Mutating an antibody Fv against a bacterial XRE family transcriptional regulator

Target, the XRE family regulator: MPQSLHPLGSAIKKQREKLGLSQEKLAERCGFDRTYISMLERGRRNPSLLNLLKLAEGLETSVSVLTEVYNGTRTNQSRARSANTSRNSRA

Starting antibody: VH: EVKLVESGGDLVKPGGSLKLSCAASGFTFSDYAMSWVRQTPDKRLEWVATIGHLFGLKYYPDSVKGRFTISRDNAKNTLYLQMSSLKSEDTAMYYCARNEGYFSSFFEYWGQGTTVTVSS VL: DIELTQSPSSLTVTAGEKVTMSCKSSQSLYHDYLKENLLTWYQQKPGQPPKLLIYWASTRHSGVPDRFTGSGSGRDFTLTISSVQAEDLAVYYCQNDNIFYTTFGAGTKLELK

The site spans helices and loops, centering on the target's Arg29, Glu57, Gly58, Glu60 and Thr61. All structures and binding effects here are predictions, and none has been measured. Antibody residues are marked heavy-chain or light-chain and numbered sequentially along each chain; unmarked residues are the target's. The baseline is the best design so far, initially the starting antibody.

1. What does heavy-chain Tyr102Phe + light-chain Tyr101Trp do, when the first tyrosine packs against and hydrogen-bonds to Glu57 and the second grazes Arg29 and Glu60? The prediction is about level, so the baseline stays. Phenylalanine keeps only the packing and tryptophan makes no steady contact, suggesting that the hydrogen bond is dispensable.

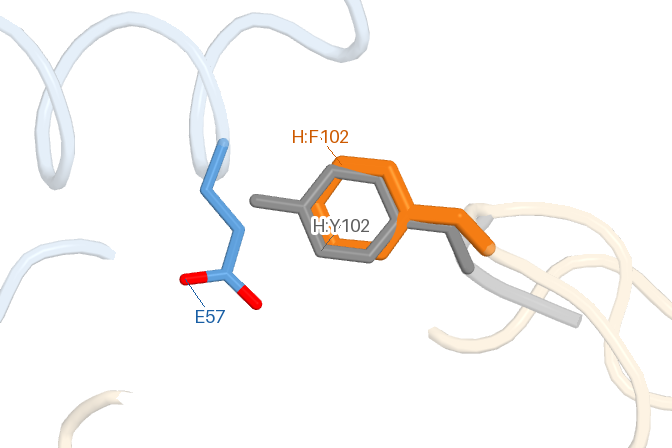
Heavy-chain Tyr102Phe beside Glu57, with the old side chain gray, the new one orange and target residues blue. The close-ups each come from a single predicted structure, whose polar contacts are dashed; the text goes by what most predictions agree on, which may be fewer bonds.

2. Heavy-chain Phe55 rests on Leu53 and Lys54, so how does heavy-chain Phe55His + Tyr102Asn fare? The calculation shows no real preference. The pose shifts, histidine meets Lys54 and hydrogen-bonds to Glu57, and asparagine has no stable partner. Gains and losses may cancel.

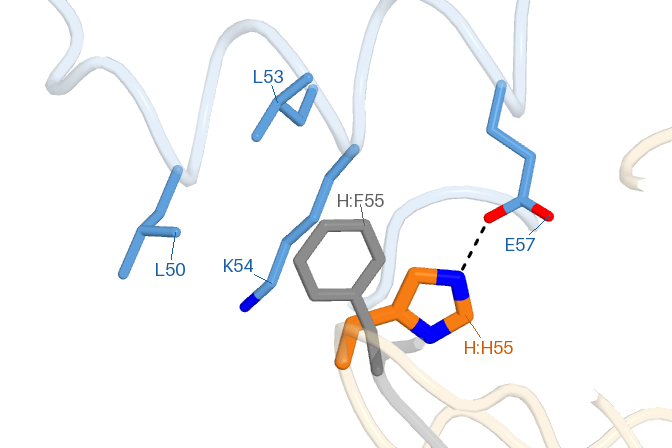
Heavy-chain Phe55His with Leu50, Leu53, Lys54 and Glu57.

3. What follows from light-chain His31Lys + Asp32Tyr, where histidine hydrogen-bonds to Glu60 and aspartate forms a salt bridge with Lys18? The modelled interaction gets weaker. No reliable pose emerges, and losing either polar pairing could be responsible.

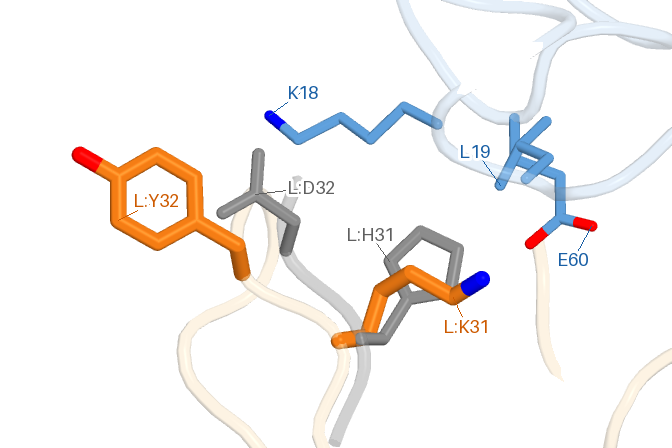
Light-chain His31Lys + Asp32Tyr overlaid on the baseline pose, near Lys18 and Glu60.

4. Heavy-chain Phe103 lies against Glu57, Glu60 and Thr61, and light-chain Phe100 against Arg29, Glu57, Gly58 and Glu60. What of heavy-chain Phe103Tyr + light-chain Phe100Gln? It comes out far behind in the prediction and cannot be placed with confidence. Both mutations add polar groups, which may be costly to bury.

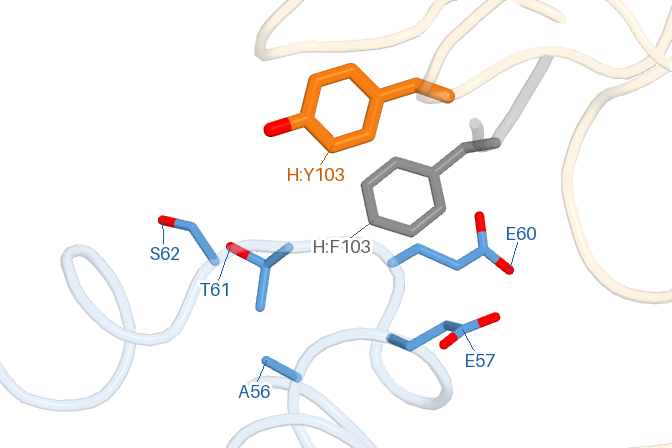
Heavy-chain Phe103Tyr overlaid on the baseline pose, near Glu57, Glu60 and Thr61.

5. How does light-chain Tyr33Leu + Phe100Gln compare, given that this tyrosine covers Thr61, Ser62 and Val65? It is strongly disfavored by the calculation, with an uncertain pose. Suspicion falls on the glutamine shared with the previous variant, though neither isolates it.

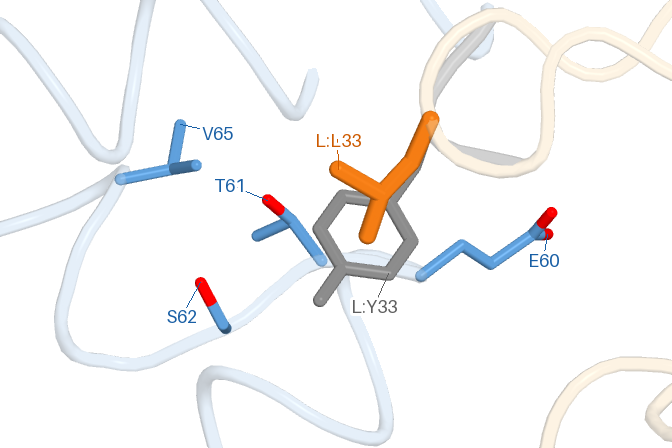
Light-chain Tyr33Leu overlaid on the baseline pose, near Thr61, Ser62 and Val65.

6. What if heavy-chain Phe103Gln alone replaces the ring lying on Glu57, Glu60 and Thr61? Predicted binding is essentially unchanged. Glutamine contacts Glu60 and hydrogen-bonds to the Thr61 backbone, while heavy-chain Tyr102 and light-chain His31 lose their hydrogen bonds. This position apparently does not require a ring.

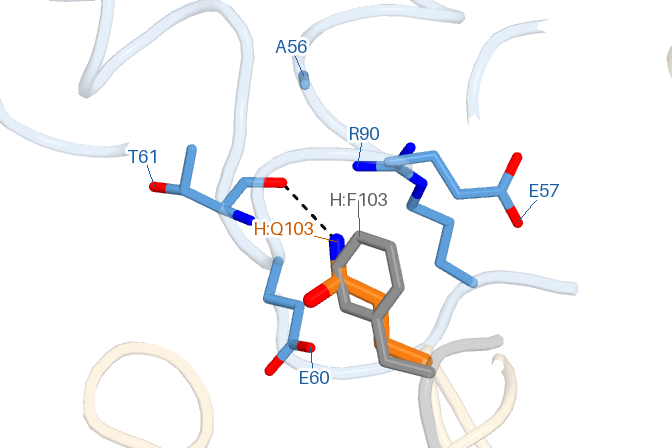
Heavy-chain Phe103Gln in the variant's pose, with Glu57, Glu60 and Thr61.

7. Heavy-chain Tyr59 leans on Arg29 and hydrogen-bonds to Glu57. Where does heavy-chain Tyr59Arg + light-chain Phe100Asp land? It is far inferior by the score. There is no dependable pose, but repulsion is plausible: arginine would sit near Arg29, and aspartate near Glu57 and Glu60.

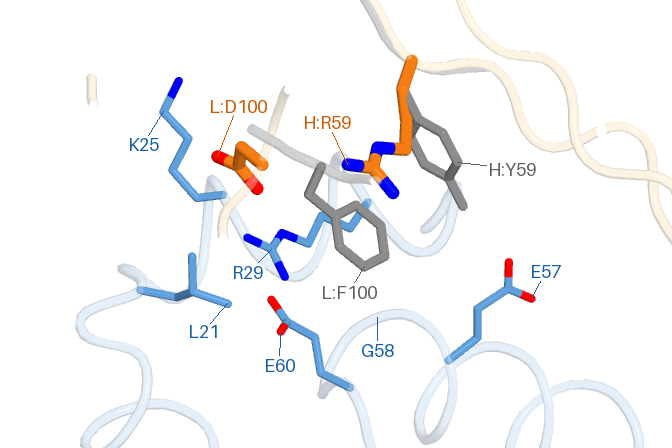
Heavy-chain Tyr59Arg + light-chain Phe100Asp overlaid on the baseline pose, near Arg29, Glu57 and Glu60.

8. What happens with light-chain His31Arg + Phe100Tyr, which replaces residues that both touch Glu60? The modelled interaction weakens, and its geometry is unresolved. The longer arginine or the added hydroxyl may fit poorly around that glutamate.

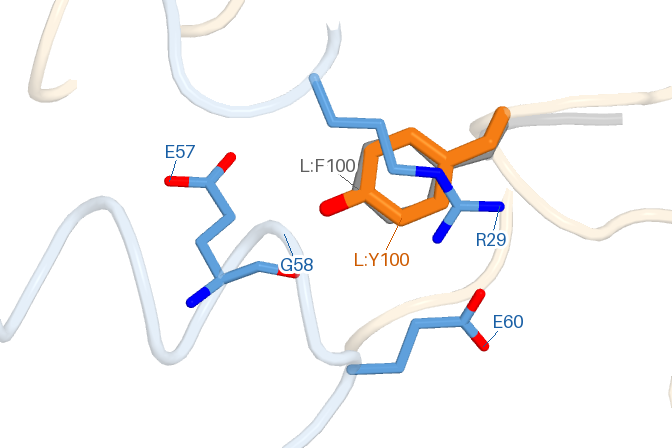
Light-chain Phe100Tyr overlaid on the baseline pose, near Arg29, Glu57, Gly58 and Glu60.

9. How does light-chain Tyr33Leu + Asn98Arg do, when tyrosine covers Thr61, Ser62 and Val65 and asparagine hydrogen-bonds to Glu60? It falls behind in the prediction. Arginine forms a salt bridge with Glu60, but leucine only skims its patch, and the shifted pose takes heavy-chain Tyr102 and Phe103 off Glu57. Lost packing may outweigh the new charge pair.

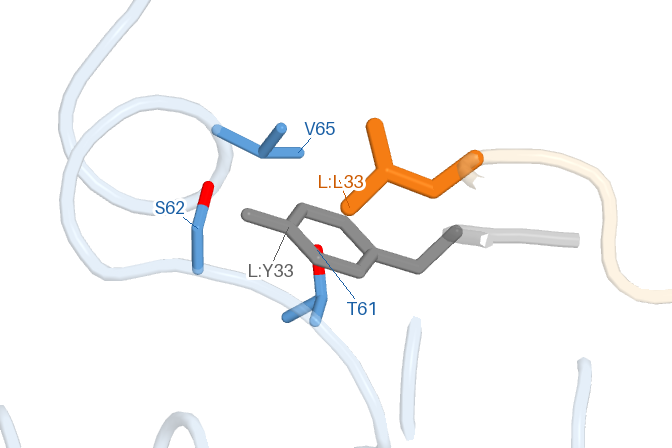
Light-chain Tyr33Leu in the variant's pose, with Thr61, Ser62 and Val65.

10. What does light-chain Phe100Asn do by itself, replacing the ring among Arg29, Glu57, Gly58 and Glu60? The modelled interaction gets much weaker, with no trustworthy pose. Here the loss traces to a single position. The ring probably covers the glycine and the carbon stems of its charged neighbors as a small amide cannot.

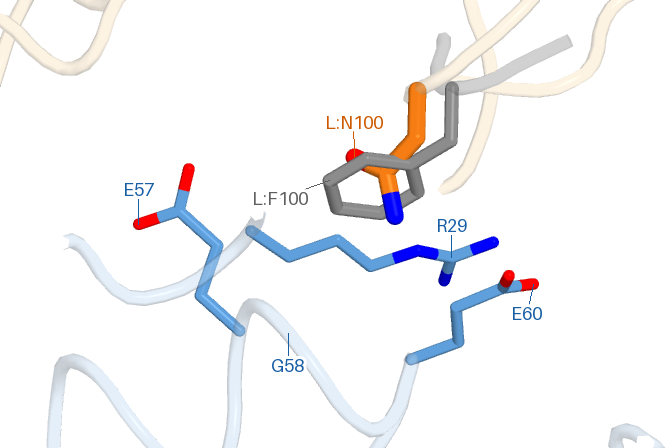
Light-chain Phe100Asn overlaid on the baseline pose, near Arg29, Glu57, Gly58 and Glu60.

11. And heavy-chain Tyr102Arg, at the tyrosine that hydrogen-bonds to Glu57? This variant is favored by the calculation and becomes the baseline. Arginine forms a salt bridge with Glu57 and a hydrogen bond to the Thr61 backbone. Its reach and positive charge likely suit this acidic patch, offering what phenylalanine and asparagine lack.

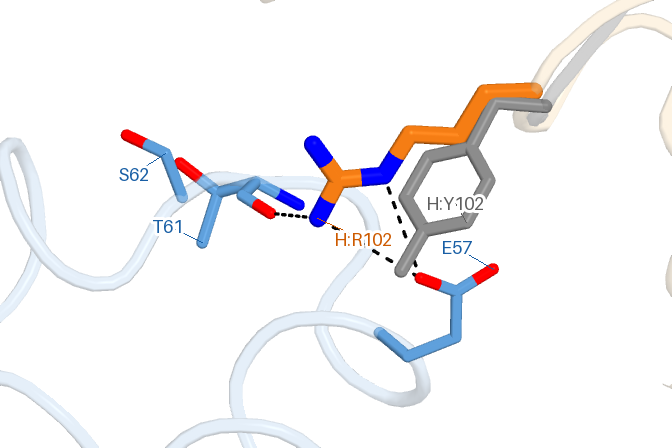
Heavy-chain Tyr102Arg with Glu57, Thr61 and Ser62.

12. What comes of heavy-chain Asn99Val + light-chain Tyr101Thr, where asparagine has no steady target contact and tyrosine brushes Arg29 and Glu60? The pair comes out ahead in the prediction, and both are carried forward. Valine makes no lasting contact and threonine just grazes Arg29, so the contacts do not explain the gain.

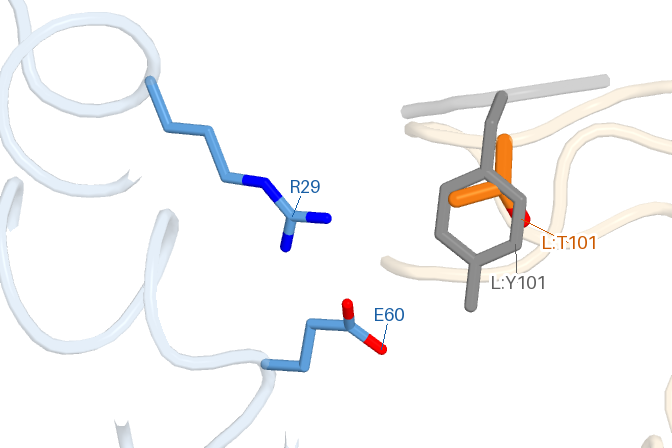
Light-chain Tyr101Thr with Arg29 and Glu60.

13. How does heavy-chain Arg102Tyr + light-chain Asn98Asp + light-chain Phe100Ile fare? In the baseline, arginine engages Glu57 and Thr61, asparagine bonds to Glu60, and phenylalanine touches Arg29 and Glu60. The variant is heavily disfavored by the calculation and has no convincing pose. Losing the arginine, putting an acid beside Glu60 and removing the ring could all contribute.

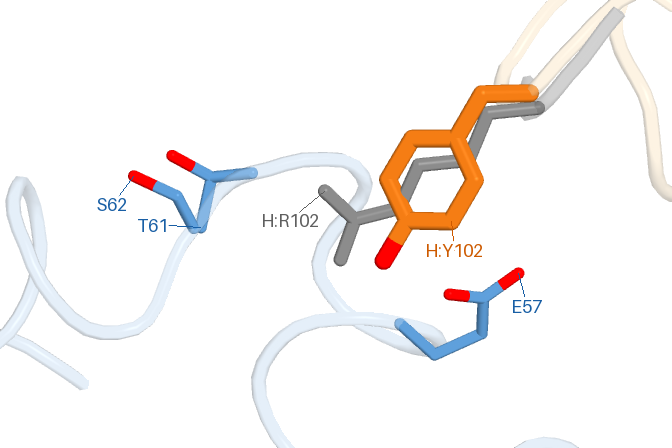
Heavy-chain Arg102Tyr overlaid on the baseline pose, near Glu57, Thr61 and Ser62.

14. What about heavy-chain Phe55Tyr + light-chain Tyr33Asp, changing the ring on Leu53 and Lys54 and the ring on Thr61, Ser62 and Val65? It is inferior by the score. The new tyrosine keeps the old contacts and adds Leu50, while aspartate hydrogen-bonds to Thr61 but leaves Ser62 and Val65. That lost coverage is the likelier cause.

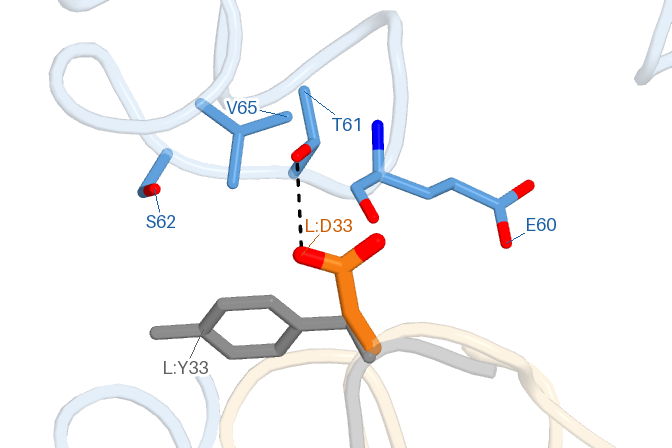
Light-chain Tyr33Asp in the variant's pose, with Thr61, Ser62 and Val65.

15. Heavy-chain Leu57 touches Cys30, and heavy-chain Phe103 touches Glu57, Glu60 and Thr61. What does heavy-chain Leu57Trp + Phe103Leu bring? The modelled interaction gets weaker. In a shifted pose, tryptophan lies on Lys54 and Glu57 instead of Cys30, and leucine keeps only the glutamates. Tryptophan's bulk may displace the antibody.

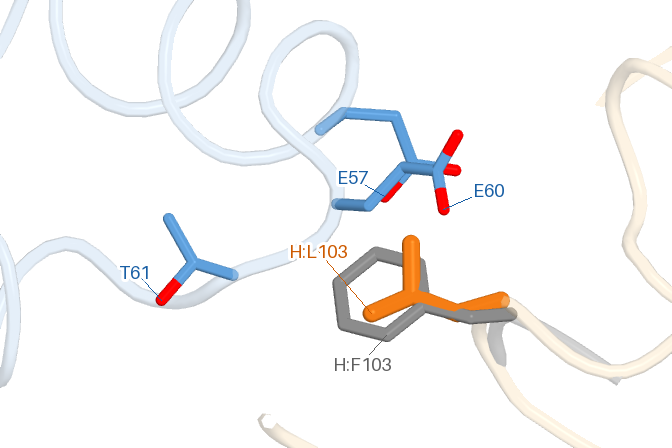
Heavy-chain Phe103Leu in the variant's pose, with Glu57, Glu60 and Thr61.

16. Where does heavy-chain Tyr59His + heavy-chain Phe103Leu + light-chain Asn37Asp land? The tyrosine now rests only on Arg29, the phenylalanine on Glu57, Glu60 and Thr61, and the asparagine has no steady target partner. The variant is superior by the score and becomes the baseline. Histidine keeps Arg29, leucine keeps the glutamates, aspartate stays unengaged, and heavy-chain Arg102 loses its salt bridge. These contacts leave the gain unexplained, though it suggests that tryptophan is the liability in variant 15.

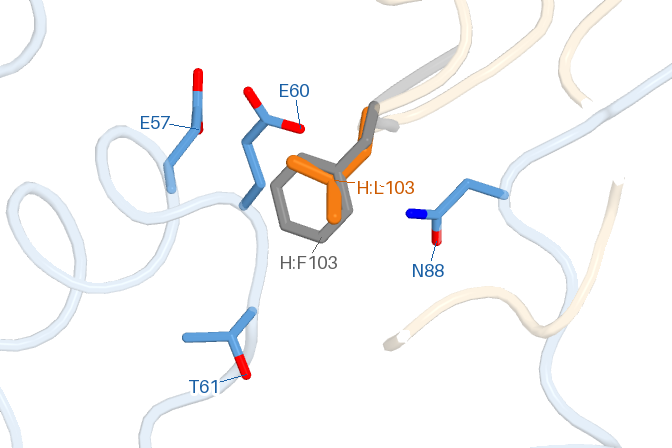
Heavy-chain Phe103Leu in the variant's pose, with Glu57, Glu60, Thr61 and Asn88.

17. What results from heavy-chain Arg102Tyr + Leu103Phe + Phe106Tyr, when arginine bonds to the Thr61 backbone, leucine touches Glu57 and Glu60, and phenylalanine has no steady contact? It comes out behind in the prediction. The pose moves and heavy-chain Phe103 regains Thr61, but heavy-chain Tyr102 only brushes that residue and heavy-chain Tyr106 is unengaged. Losing the arginine is a plausible cause, given variant 11.

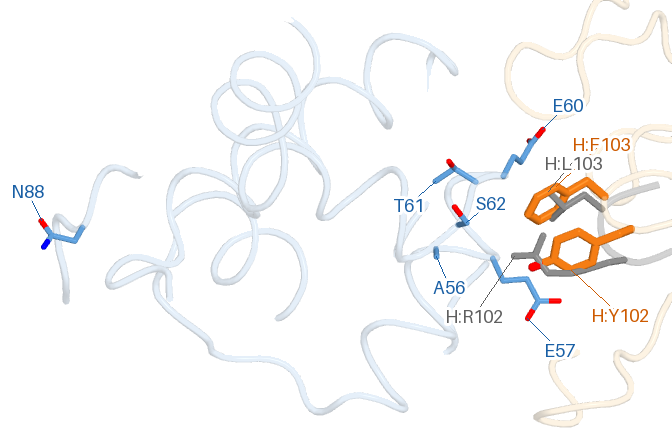
Heavy-chain Arg102Tyr + Leu103Phe with Glu57, Glu60, Thr61 and Ser62.

18. How does heavy-chain Leu103His + light-chain Trp56Tyr + light-chain Phe100Ser compare? Leucine touches Glu57 and Glu60, tryptophan has no stable target contact, and phenylalanine spans Arg29, Glu57, Gly58 and Glu60. The modelled interaction becomes far weaker, and the pose is uncertain. Removing the phenylalanine probably matters most, by analogy with variant 10.

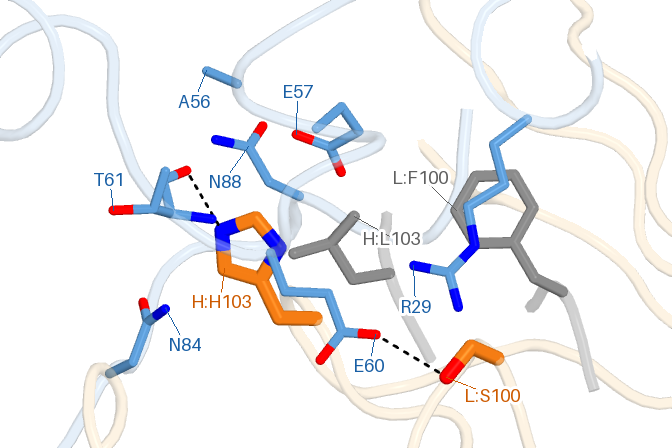
Heavy-chain Leu103His + light-chain Phe100Ser with Arg29, Glu57, Glu60 and Thr61.

The best design is variant 16, far ahead of the start in the prediction. It carries heavy-chain Tyr59His + Asn99Val + Tyr102Arg + Phe103Leu and light-chain Asn37Asp + Tyr101Thr.

Its sequence: VH: EVKLVESGGDLVKPGGSLKLSCAASGFTFSDYAMSWVRQTPDKRLEWVATIGHLFGLKHYPDSVKGRFTISRDNAKNTLYLQMSSLKSEDTAMYYCARVEGRLSSFFEYWGQGTTVTVSS VL: DIELTQSPSSLTVTAGEKVTMSCKSSQSLYHDYLKEDLLTWYQQKPGQPPKLLIYWASTRHSGVPDRFTGSGSGRDFTLTISSVQAEDLAVYYCQNDNIFTTTFGAGTKLELK

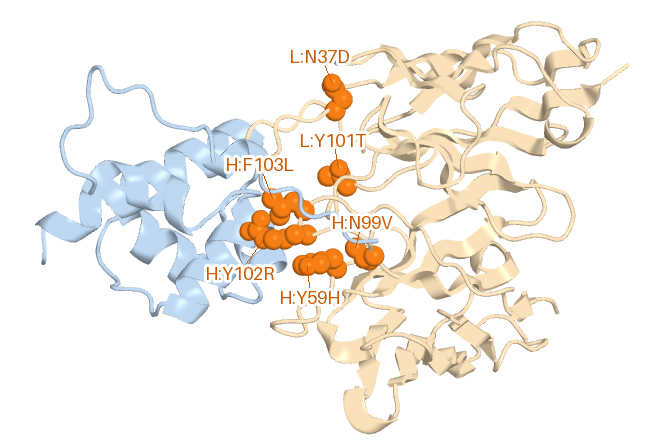
The final complex, with the target pale blue, the antibody pale orange and side chains that differ from the start as orange spheres.

Against this target, the predictions favor phenylalanine at light-chain 100 above all: every variant replacing it falls behind, least severely the one that keeps a ring. They also favor light-chain Tyr33 across Thr61, Ser62 and Val65, hydrogen bonds to Glu60 from light-chain His31 and Asn98, and light-chain Asp32 opposite Lys18, although these positions change only in combinations.

On the heavy chain, the calculation prefers arginine at 102, reaching the Thr61 backbone, and accepts phenylalanine, glutamine or leucine at 103. The best design also keeps a ring at heavy-chain 55 on Leu53 and Lys54, leucine at heavy-chain 57 on Cys30, histidine at heavy-chain 59 on Arg29, and heavy-chain Lys65 paired with Glu28. The predictions argue against small or polar replacements for light-chain Phe100 and, more tentatively, against shrinking light-chain Tyr33, enlarging heavy-chain Leu57, or putting charged side chains at light-chain 31 and 98.